# Mutating a nanobody (VHH) against a DUF3145 domain-containing protein, one residue at a time

Target, a DUF3145 domain-containing protein from Actinomycetes (possibly one domain of it): MHVATPFVDATTGVVSLYAAPAALCPRIEQVLARTLQAALPTRRLMWHTVEGRPGMLRTSVDWIGPVGSGQALAEALAEWPILSFDVTEDATESWNGQRFSHTPDLGLWRGETNASGDVVVSENRLREIMRAGDLEHGIELALGTAWDESLDTLRQEQPSSIDVTWLSAVG

Starting binder, a 113-residue nanobody: EVQLVESGGGVVQPGGSLRLSCVASRIAVSEISMAWYRQTPGNQRDWLATIMRSGNIYYADSVKGRFTVSRDNAKNTVYLQMNSLRPEDTALYYCRDLRRDYWGQGTLVTVSS

Predicted structure:
């Protein structure tokens, strides 16, 4: 029951780390757990090697927590500029979802998503794009196209067949 | 809302060919990076090939030269042409939208005499 603090809806999402230096992995786990305020599950994250990138590891973790956890997770991870990652937060009945993508070259991108996972572009953002005078570039930036082009080769690598879910104690 | 449906699987003799289709709904295939995978019982899904939104195409070493990916925007379909099929190609084949991590239900390919 998620009514103990009724002003905060619960949602779900995924952290997908596609490339992280092995030396950072224990600290990354600690930061993720602290950000979710999680009682850690009995099972630690499963880290896997990344083809063609010696010394780099990848992992994926599902999470359940309050609306806004996706942004908190993405901002915490972005403190390491070397990471390549996605964070998703699923839409709820009351709130759109979010997607965050990060690469060392491009930095952090954020997009609001609808219930189907599609990126949506707000009225204000569209008006800003129109004022800038380069519609195609502005729209591509709002859609995160460059981040997708950079990350898709990492996303294609073998997906984990084991789900790990971290539950936020707050949610 | 976005749905991917695979088809074209069946039974074929070694050395034969099959063409798999992945039909997308509610999104244009020209706007997604889509990948093909296969899975045998008790194993993880193996990546086979990707066609990027940009049109760039990549293949796993195990299928390079035998499998070809193509895209038909008018039919909103991505294809996997499989030639010189071997018994070890027997598997359930899936397509996947890489950004959304959405999968089809799969189509079965059986290669046996």

Every structure and every binding effect described here is computed; nothing has been measured. Numbering runs sequentially along each chain, so the binder's numbers are not Kabat or IMGT numbers.

The modelled site is mostly one face of a target helix, running from T145 to Q156 and rich in acids: D148, E149 and D152. Beside it lie the target's R99, on a strand, and a loop from S116 to V119.

In the starting model, the binder's CDR1 residue S33 hydrogen-bonds to D152. In CDR2, T50 hydrogen-bonds to Q156, M52 lies against D152 and T153, R53 forms a salt bridge with E149, and Y58 rests on T153. CDR3 brings R96 to the backbone of R155, L98 to the end of the helix, R99 to D148 and R100 to D118. Framework residues Y37 and W47 add contacts around Q156.

Each trial below changes the current lead, which at first is the starting binder.

## Trial 1: L98M

L98 is in CDR3, where its greasy side chain sits against the target's D152, R155 and Q156. Methionine is also hydrophobic, but longer and more flexible.

Judged against the current lead, the L98M variant's predicted hold on the target is much looser, so L98 stays. The model finds no binding arrangement it trusts for M98. Since hydrophobicity is kept, the likelier problem is the change in side-chain shape.

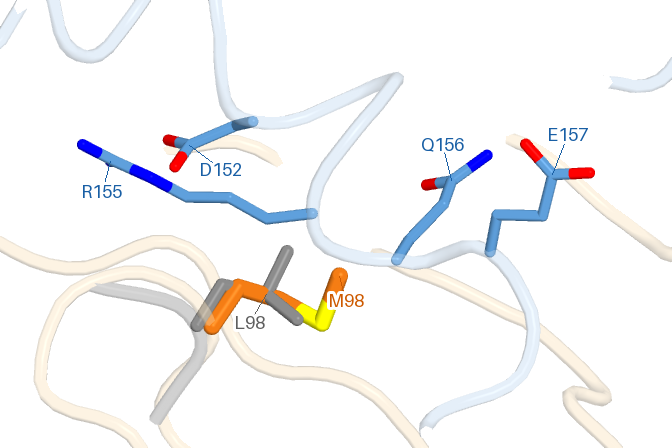
Close-up of L98M laid onto the earlier design's pose, with the old side chain gray, the new one orange and target residues D152, R155, Q156 and E157 blue. Dashes in these pictures mark polar contacts in a single prediction; some don't hold up in repeat predictions, and the text doesn't count them.

## Trial 2: S33H

S33, in CDR1, is small and polar; it touches the target's D152 and hydrogen-bonds to it. Histidine puts a much larger ring there.

The binder is altered by S33H, and its predicted grip on the target is greatly loosened. The current lead is unchanged. No reliable placement emerges for H33, perhaps because the ring is too bulky for a spot that serine fills closely.

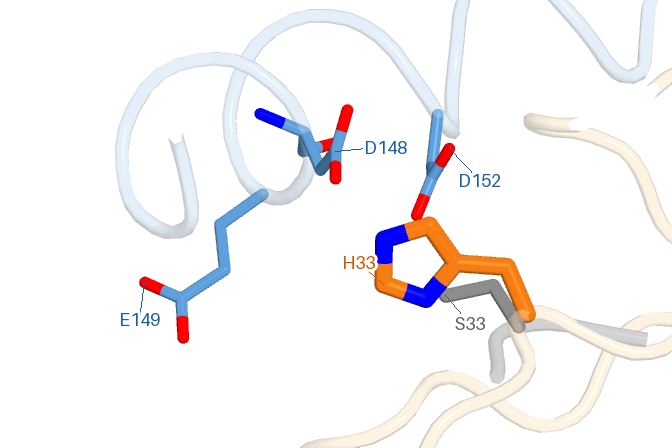
Close-up of S33H laid onto the earlier design's pose, with target residues D148, E149 and D152.

## Trial 3: L98G

Back to L98 and its contacts with D152, R155 and Q156 of the target. Glycine removes the side chain altogether.

Predicted binding is what is examined for the L98G variant, and the result is a large loss relative to the current lead, which keeps its leucine. The complex is no longer modelled with confidence. The probable cause is the missing hydrophobic surface, though glycine also makes the loop more flexible.

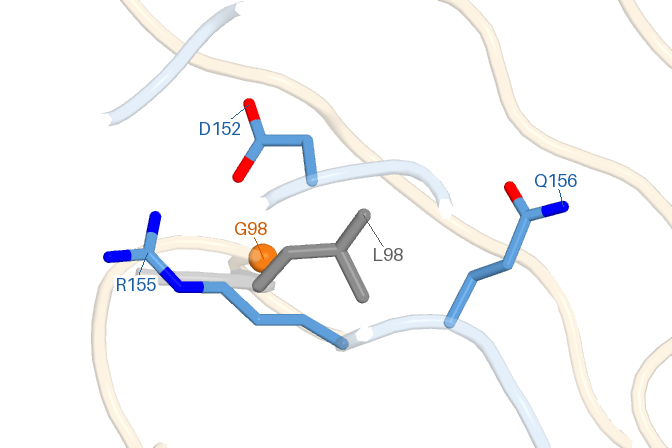
Close-up of L98G laid onto the earlier design's pose, with target residues D152, R155 and Q156.

## Trial 4: S33Q

Here the serine that hydrogen-bonds to the target's D152 becomes glutamine, which is still polar and able to hydrogen-bond, but considerably longer.

Predicted affinity for S33Q: a steep decline from the current lead, which carries on with S33. The model offers no dependable position for Q33. Polarity alone evidently doesn't rescue this position, and the extra length is a plausible culprit.

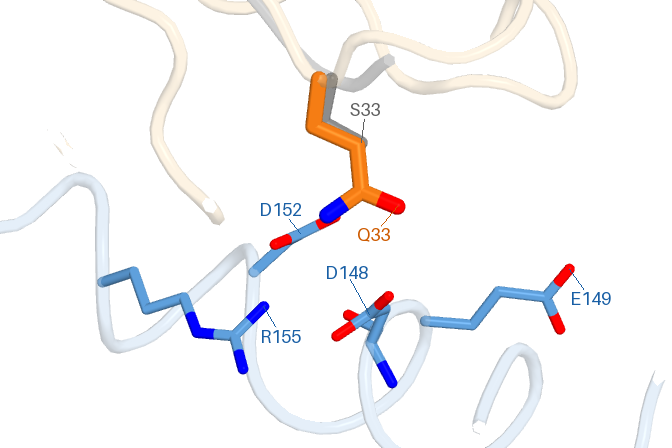
Close-up of S33Q laid onto the earlier design's pose, with target residues D148, E149, D152 and R155.

## Trial 5: S33G

This mutation goes the other way in size. Glycine takes away the serine hydroxyl, and with it the side chain that meets the target's D152.

Judged against the current lead, the S33G variant is predicted to hold the target far more loosely, and the mutation is dropped. Confidence in the docked complex disappears. Glycine can't crowd anything, so the lost hydrogen bond is the more likely reason.

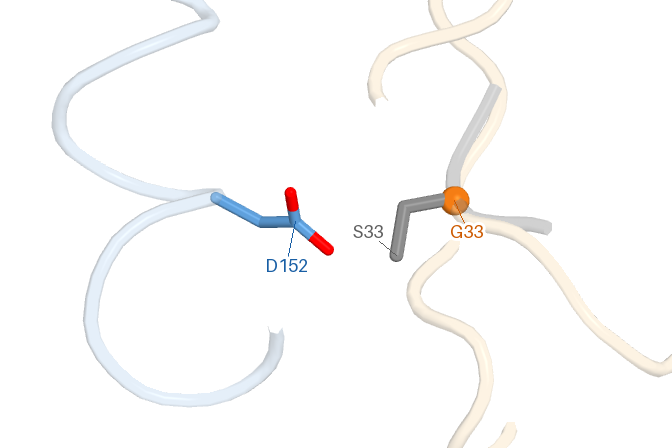
Close-up of S33G laid onto the earlier design's pose, with target residue D152.

## Trial 6: R100F

R100, in CDR3, forms a salt bridge with D118 on the target's loop. Phenylalanine swaps that positive charge for an uncharged aromatic ring.

With R100F, the binder's predicted grip on the target is greatly loosened, and R100 remains in the current lead. F100 has no trustworthy modelled position. Phenylalanine cannot pair with an aspartate's charge, which probably accounts for much of the loss.

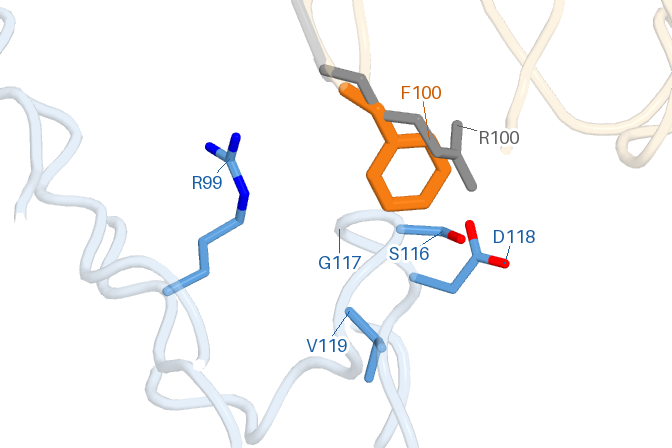
Close-up of R100F laid onto the earlier design's pose, with target residues R99, S116, G117, D118 and V119.

## Trial 7: S33N

Asparagine is the shorter relative of glutamine, and it too replaces the serine that bonds to the target's D152. It is polar and only moderately larger than serine.

Predicted binding of the S33N variant shows a clear loss relative to the current lead, so serine is retained. Again the model can't settle on a docked arrangement. Even a modest increase in size seems poorly tolerated here.

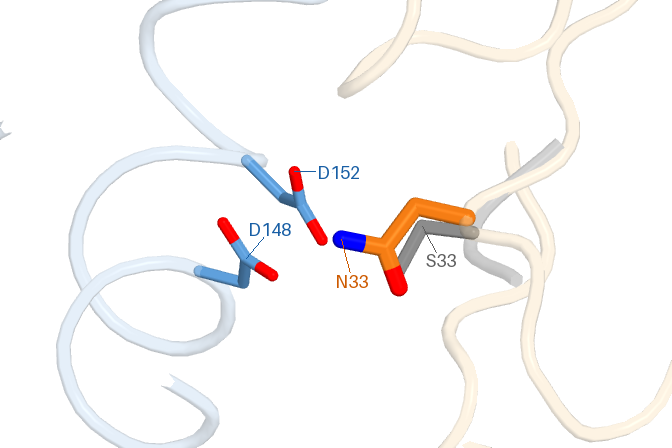
Close-up of S33N laid onto the earlier design's pose, with target residues D148 and D152.

## Trial 8: R100S

R100 and its salt bridge with the target's D118 are tested again, this time with serine: small, polar and uncharged.

Predicted affinity for R100S: a clear decline from the current lead, which is kept as it is. The binder is modelled in a different pose, where S100 makes only marginal contact with the target's E93. As with phenylalanine, the charge partner for D118 is gone, and that is the simplest explanation.

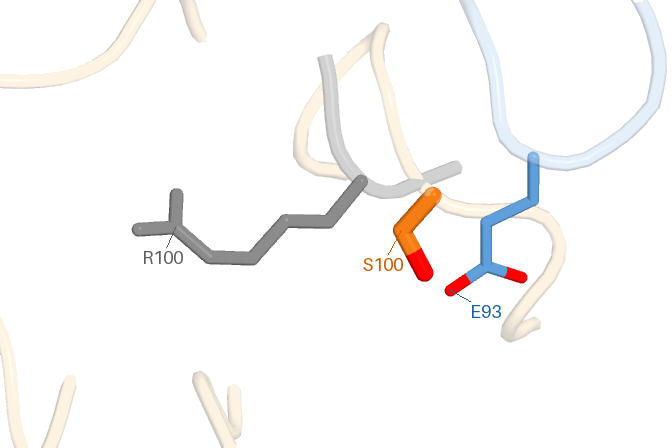
Close-up of R100S, with the old binder laid onto the new pose and target residue E93 drawn.

## Trial 9: L98Q

Glutamine is similar in length to methionine but polar. It replaces the leucine lying against the target's D152, R155 and Q156.

Judged against the current lead, the L98Q variant's predicted hold on the target is much looser, and L98 survives again. There is no convincing pose for Q98. A polar side chain likely makes a poor substitute for leucine's hydrophobic packing.

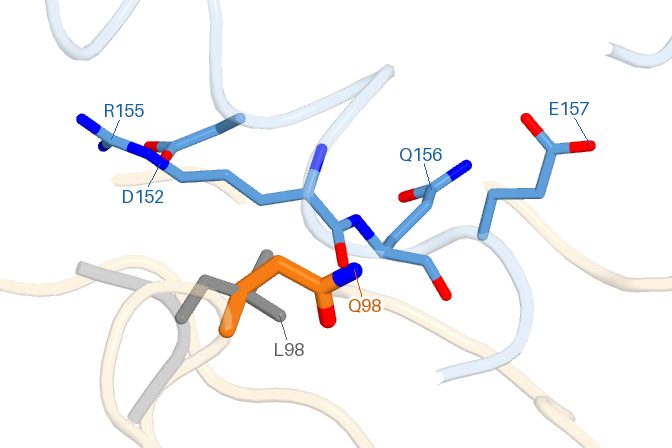
Close-up of L98Q laid onto the earlier design's pose, with target residues D152, R155, Q156 and E157.

## Trial 10: R99N

The binder's R99 is the busiest CDR3 residue. Its side chain forms a salt bridge with the target's D148, its backbone hydrogen-bonds to the target's own R99, and it also touches R155. Two arginines sit close together here, an apparent liability. Asparagine removes the binder's charge.

The binder is altered by R99N, and its grip is predicted to be greatly loosened; the current lead stands. N99 can't be placed with confidence. Losing the salt bridge to D148 probably costs more than easing the arginine repulsion gives back.

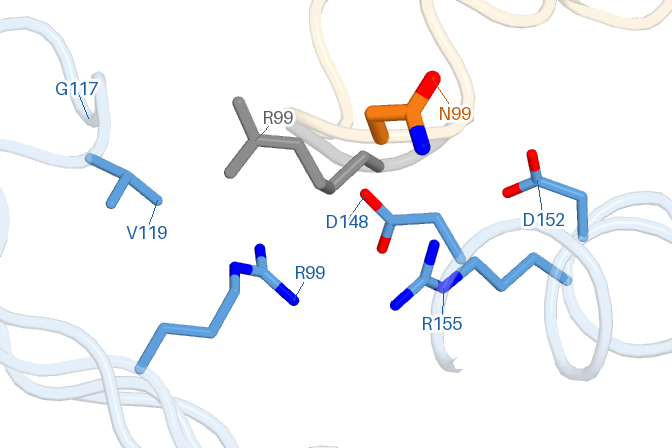
Close-up of R99N laid onto the earlier design's pose, with target residues R99, G117, V119, D148, D152 and R155.

## Trial 11: S33E

Glutamate brings a negative charge to the CDR1 position that faces the target's D152.

Predicted binding is again the question for the S33E variant, and the answer is a clear loss relative to the current lead, which goes on unchanged. The modelled pose shifts, and E33 has no lasting contact with the target. Placing an acid beside an acidic helix face invites repulsion, which fits this result.

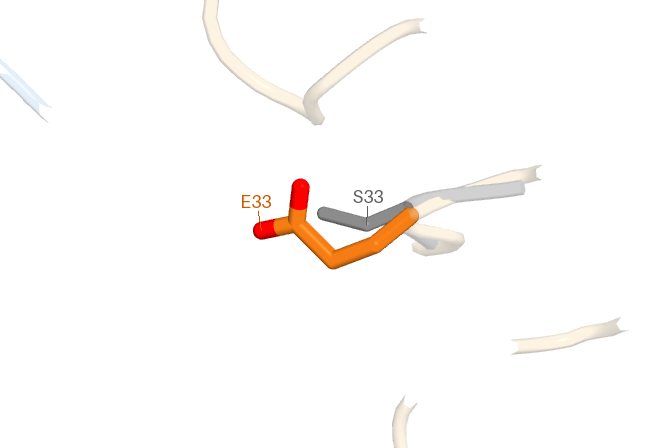
Close-up of S33E, with the old binder laid onto the new pose and no target residue close enough to be drawn.

## Trial 12: T50S

T50, in CDR2, hydrogen-bonds to the target's Q156. Serine keeps the hydroxyl and loses a methyl group.

Predicted affinity for T50S: a clear improvement over the current lead, so the mutation is carried forward. S50 still hydrogen-bonds to Q156. The contact list is the same at this position and doesn't explain the gain; slightly more room around the hydroxyl is one possibility.

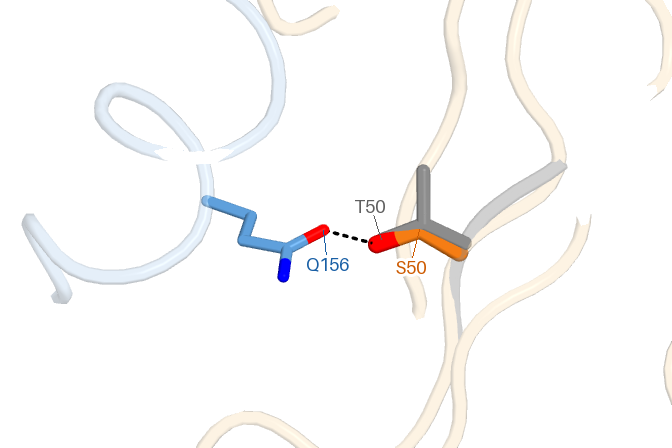
Close-up of T50S, with target residue Q156.

## Trial 13: R99E

With S50 now in place, the binder's R99 is tested with a full charge reversal. Glutamate could in principle attract the target's R99, but it would also face D148, the arginine's salt-bridge partner.

Judged against the current lead, the R99E variant's predicted hold is far looser, and R99 stays. No pose earns confidence. Repulsion from the acidic helix probably outweighs any attraction to the target's arginines.

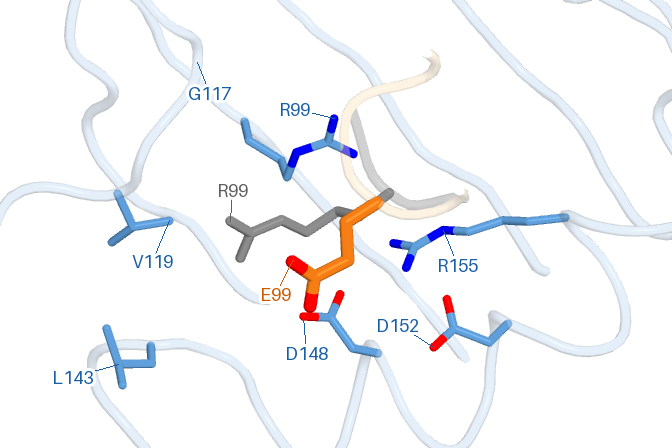
Close-up of R99E laid onto the earlier design's pose, with target residues R99, G117, V119, L143, D148, D152 and R155.

## Trial 14: L98F

Phenylalanine keeps position 98 hydrophobic but replaces leucine, which sits against D152, R155 and Q156 of the target, with a larger, flat ring.

The L98F change leaves the binder's predicted grip clearly loosened, so it isn't adopted. The binder is modelled elsewhere on the target, with F98 against T12 and I64. The ring is probably too large for the original spot.

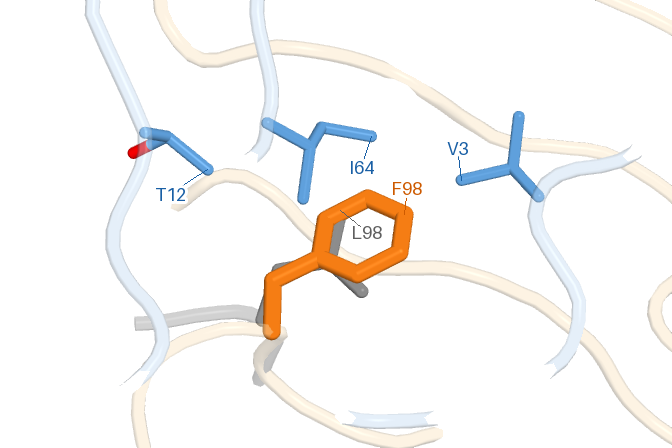
Close-up of L98F, with the old binder laid onto the new pose and target residues V3, T12 and I64 drawn.

## Trial 15: Y58H

Y58, near the end of CDR2, rests on the target's T153. Histidine is also aromatic, but smaller and more polar.

Predicted binding of the Y58H variant comes out as a clear gain over the current lead, which now carries both S50 and H58. H58 still lies against T153. The recorded contact is unchanged, so the cause is open; a smaller ring may simply fit more comfortably.

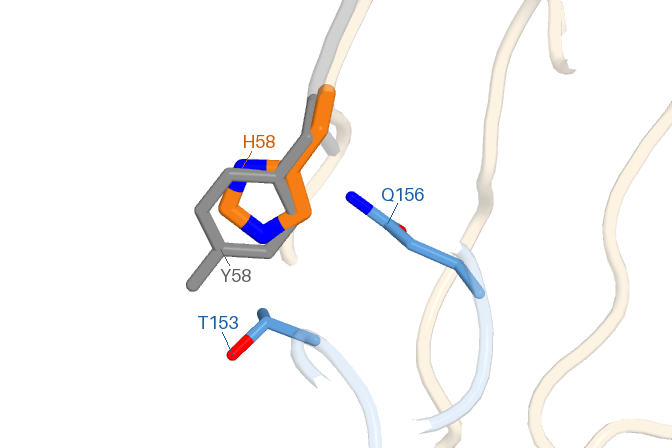
Close-up of Y58H, with target residues T153 and Q156.

## Trial 16: R99I

Isoleucine replaces the binder's R99 with a hydrophobic, uncharged side chain, giving up the salt bridge with the target's D148.

Predicted affinity for R99I: a steep decline from the current lead, which retains the arginine. I99 has no credible modelled placement. A greasy side chain offers nothing to D148's charge, in line with the other substitutions here.

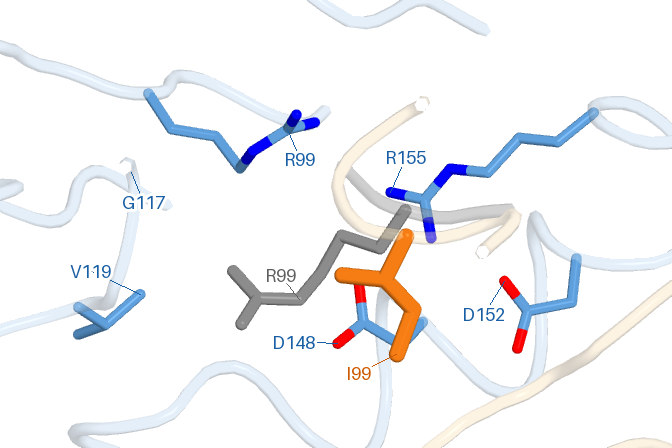
Close-up of R99I laid onto the earlier design's pose, with target residues R99, G117, V119, D148, D152 and R155.

## Trial 17: S33N, on the updated lead

Asparagine returns at position 33, now alongside S50 and H58. S33 still hydrogen-bonds to the target's D152 in this background.

Judged against the current lead, this S33N variant is predicted to hold the target much more loosely, and serine is kept. The model again lacks a pose it can support. The two CDR2 mutations don't make position 33 any more forgiving, consistent with a tight spot.

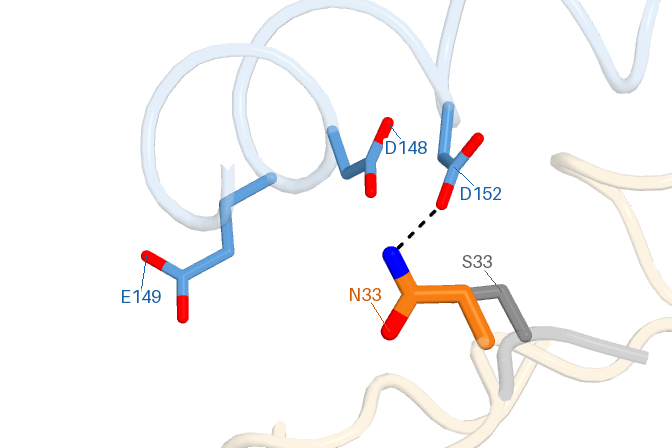
Close-up of S33N in the updated lead, with target residues D148, E149 and D152.

## The final design: T50S/Y58H

The best design overall is the starting binder plus T50S/Y58H: EVQLVESGGGVVQPGGSLRLSCVASRIAVSEISMAWYRQTPGNQRDWLASIMRSGNIHYADSVKGRFTVSRDNAKNTVYLQMNSLRPEDTALYYCRDLRRDYWGQGTLVTVSS

It is predicted to bind far better than the starting binder, though confidence in its modelled interface is only moderate. The main CDR contacts persist, and Y102 is now listed with a hydrogen bond to the backbone of the target's S116.

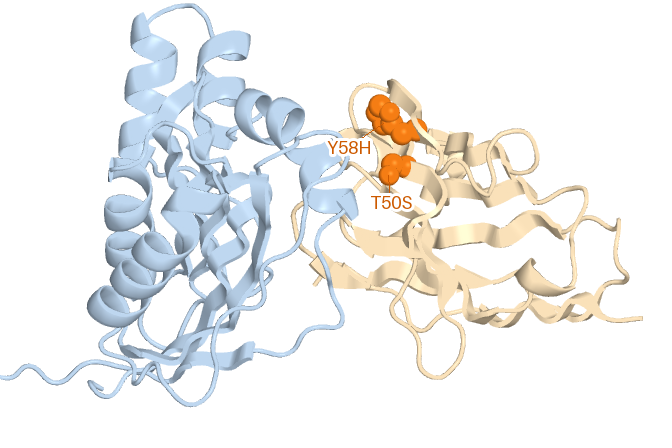
The whole final complex, with the target pale blue, the binder pale orange and the side chains that differ from the start shown as orange spheres.

## What this target wants from a binder

The predictions favor a positively charged CDR3 against this acidic site. Position 99 wants arginine for D148, despite the target's R99 nearby: neutral, greasy and acidic replacements all fare much worse. Position 100 also favors arginine, opposite D118, although only phenylalanine and serine were tried, and lysine was tested at neither position.

Between those charges and the end of the helix, position 98 wants leucine. Removing the side chain, making it polar, or changing its hydrophobic shape all hurt, so greasiness alone isn't enough.

Position 33 wants something small that can still hydrogen-bond to D152. Glycine is small but can't make the side-chain bond; histidine, asparagine and glutamine are polar but bigger; glutamate adds the wrong charge. Serine is the only residue tried that does both jobs.

CDR2 is where the predictions reward change. A small hydroxyl residue at position 50 keeps the bond to Q156, with serine favored over threonine, and a compact aromatic at position 58 suits T153, with histidine favored over tyrosine. Each was tested singly, so each gain stands on its own, but the contacts don't explain either one. In short, the advice is to leave the CDR1 and CDR3 anchors alone, avoid acids facing the helix, and look for further gains in gentle CDR2 trimming.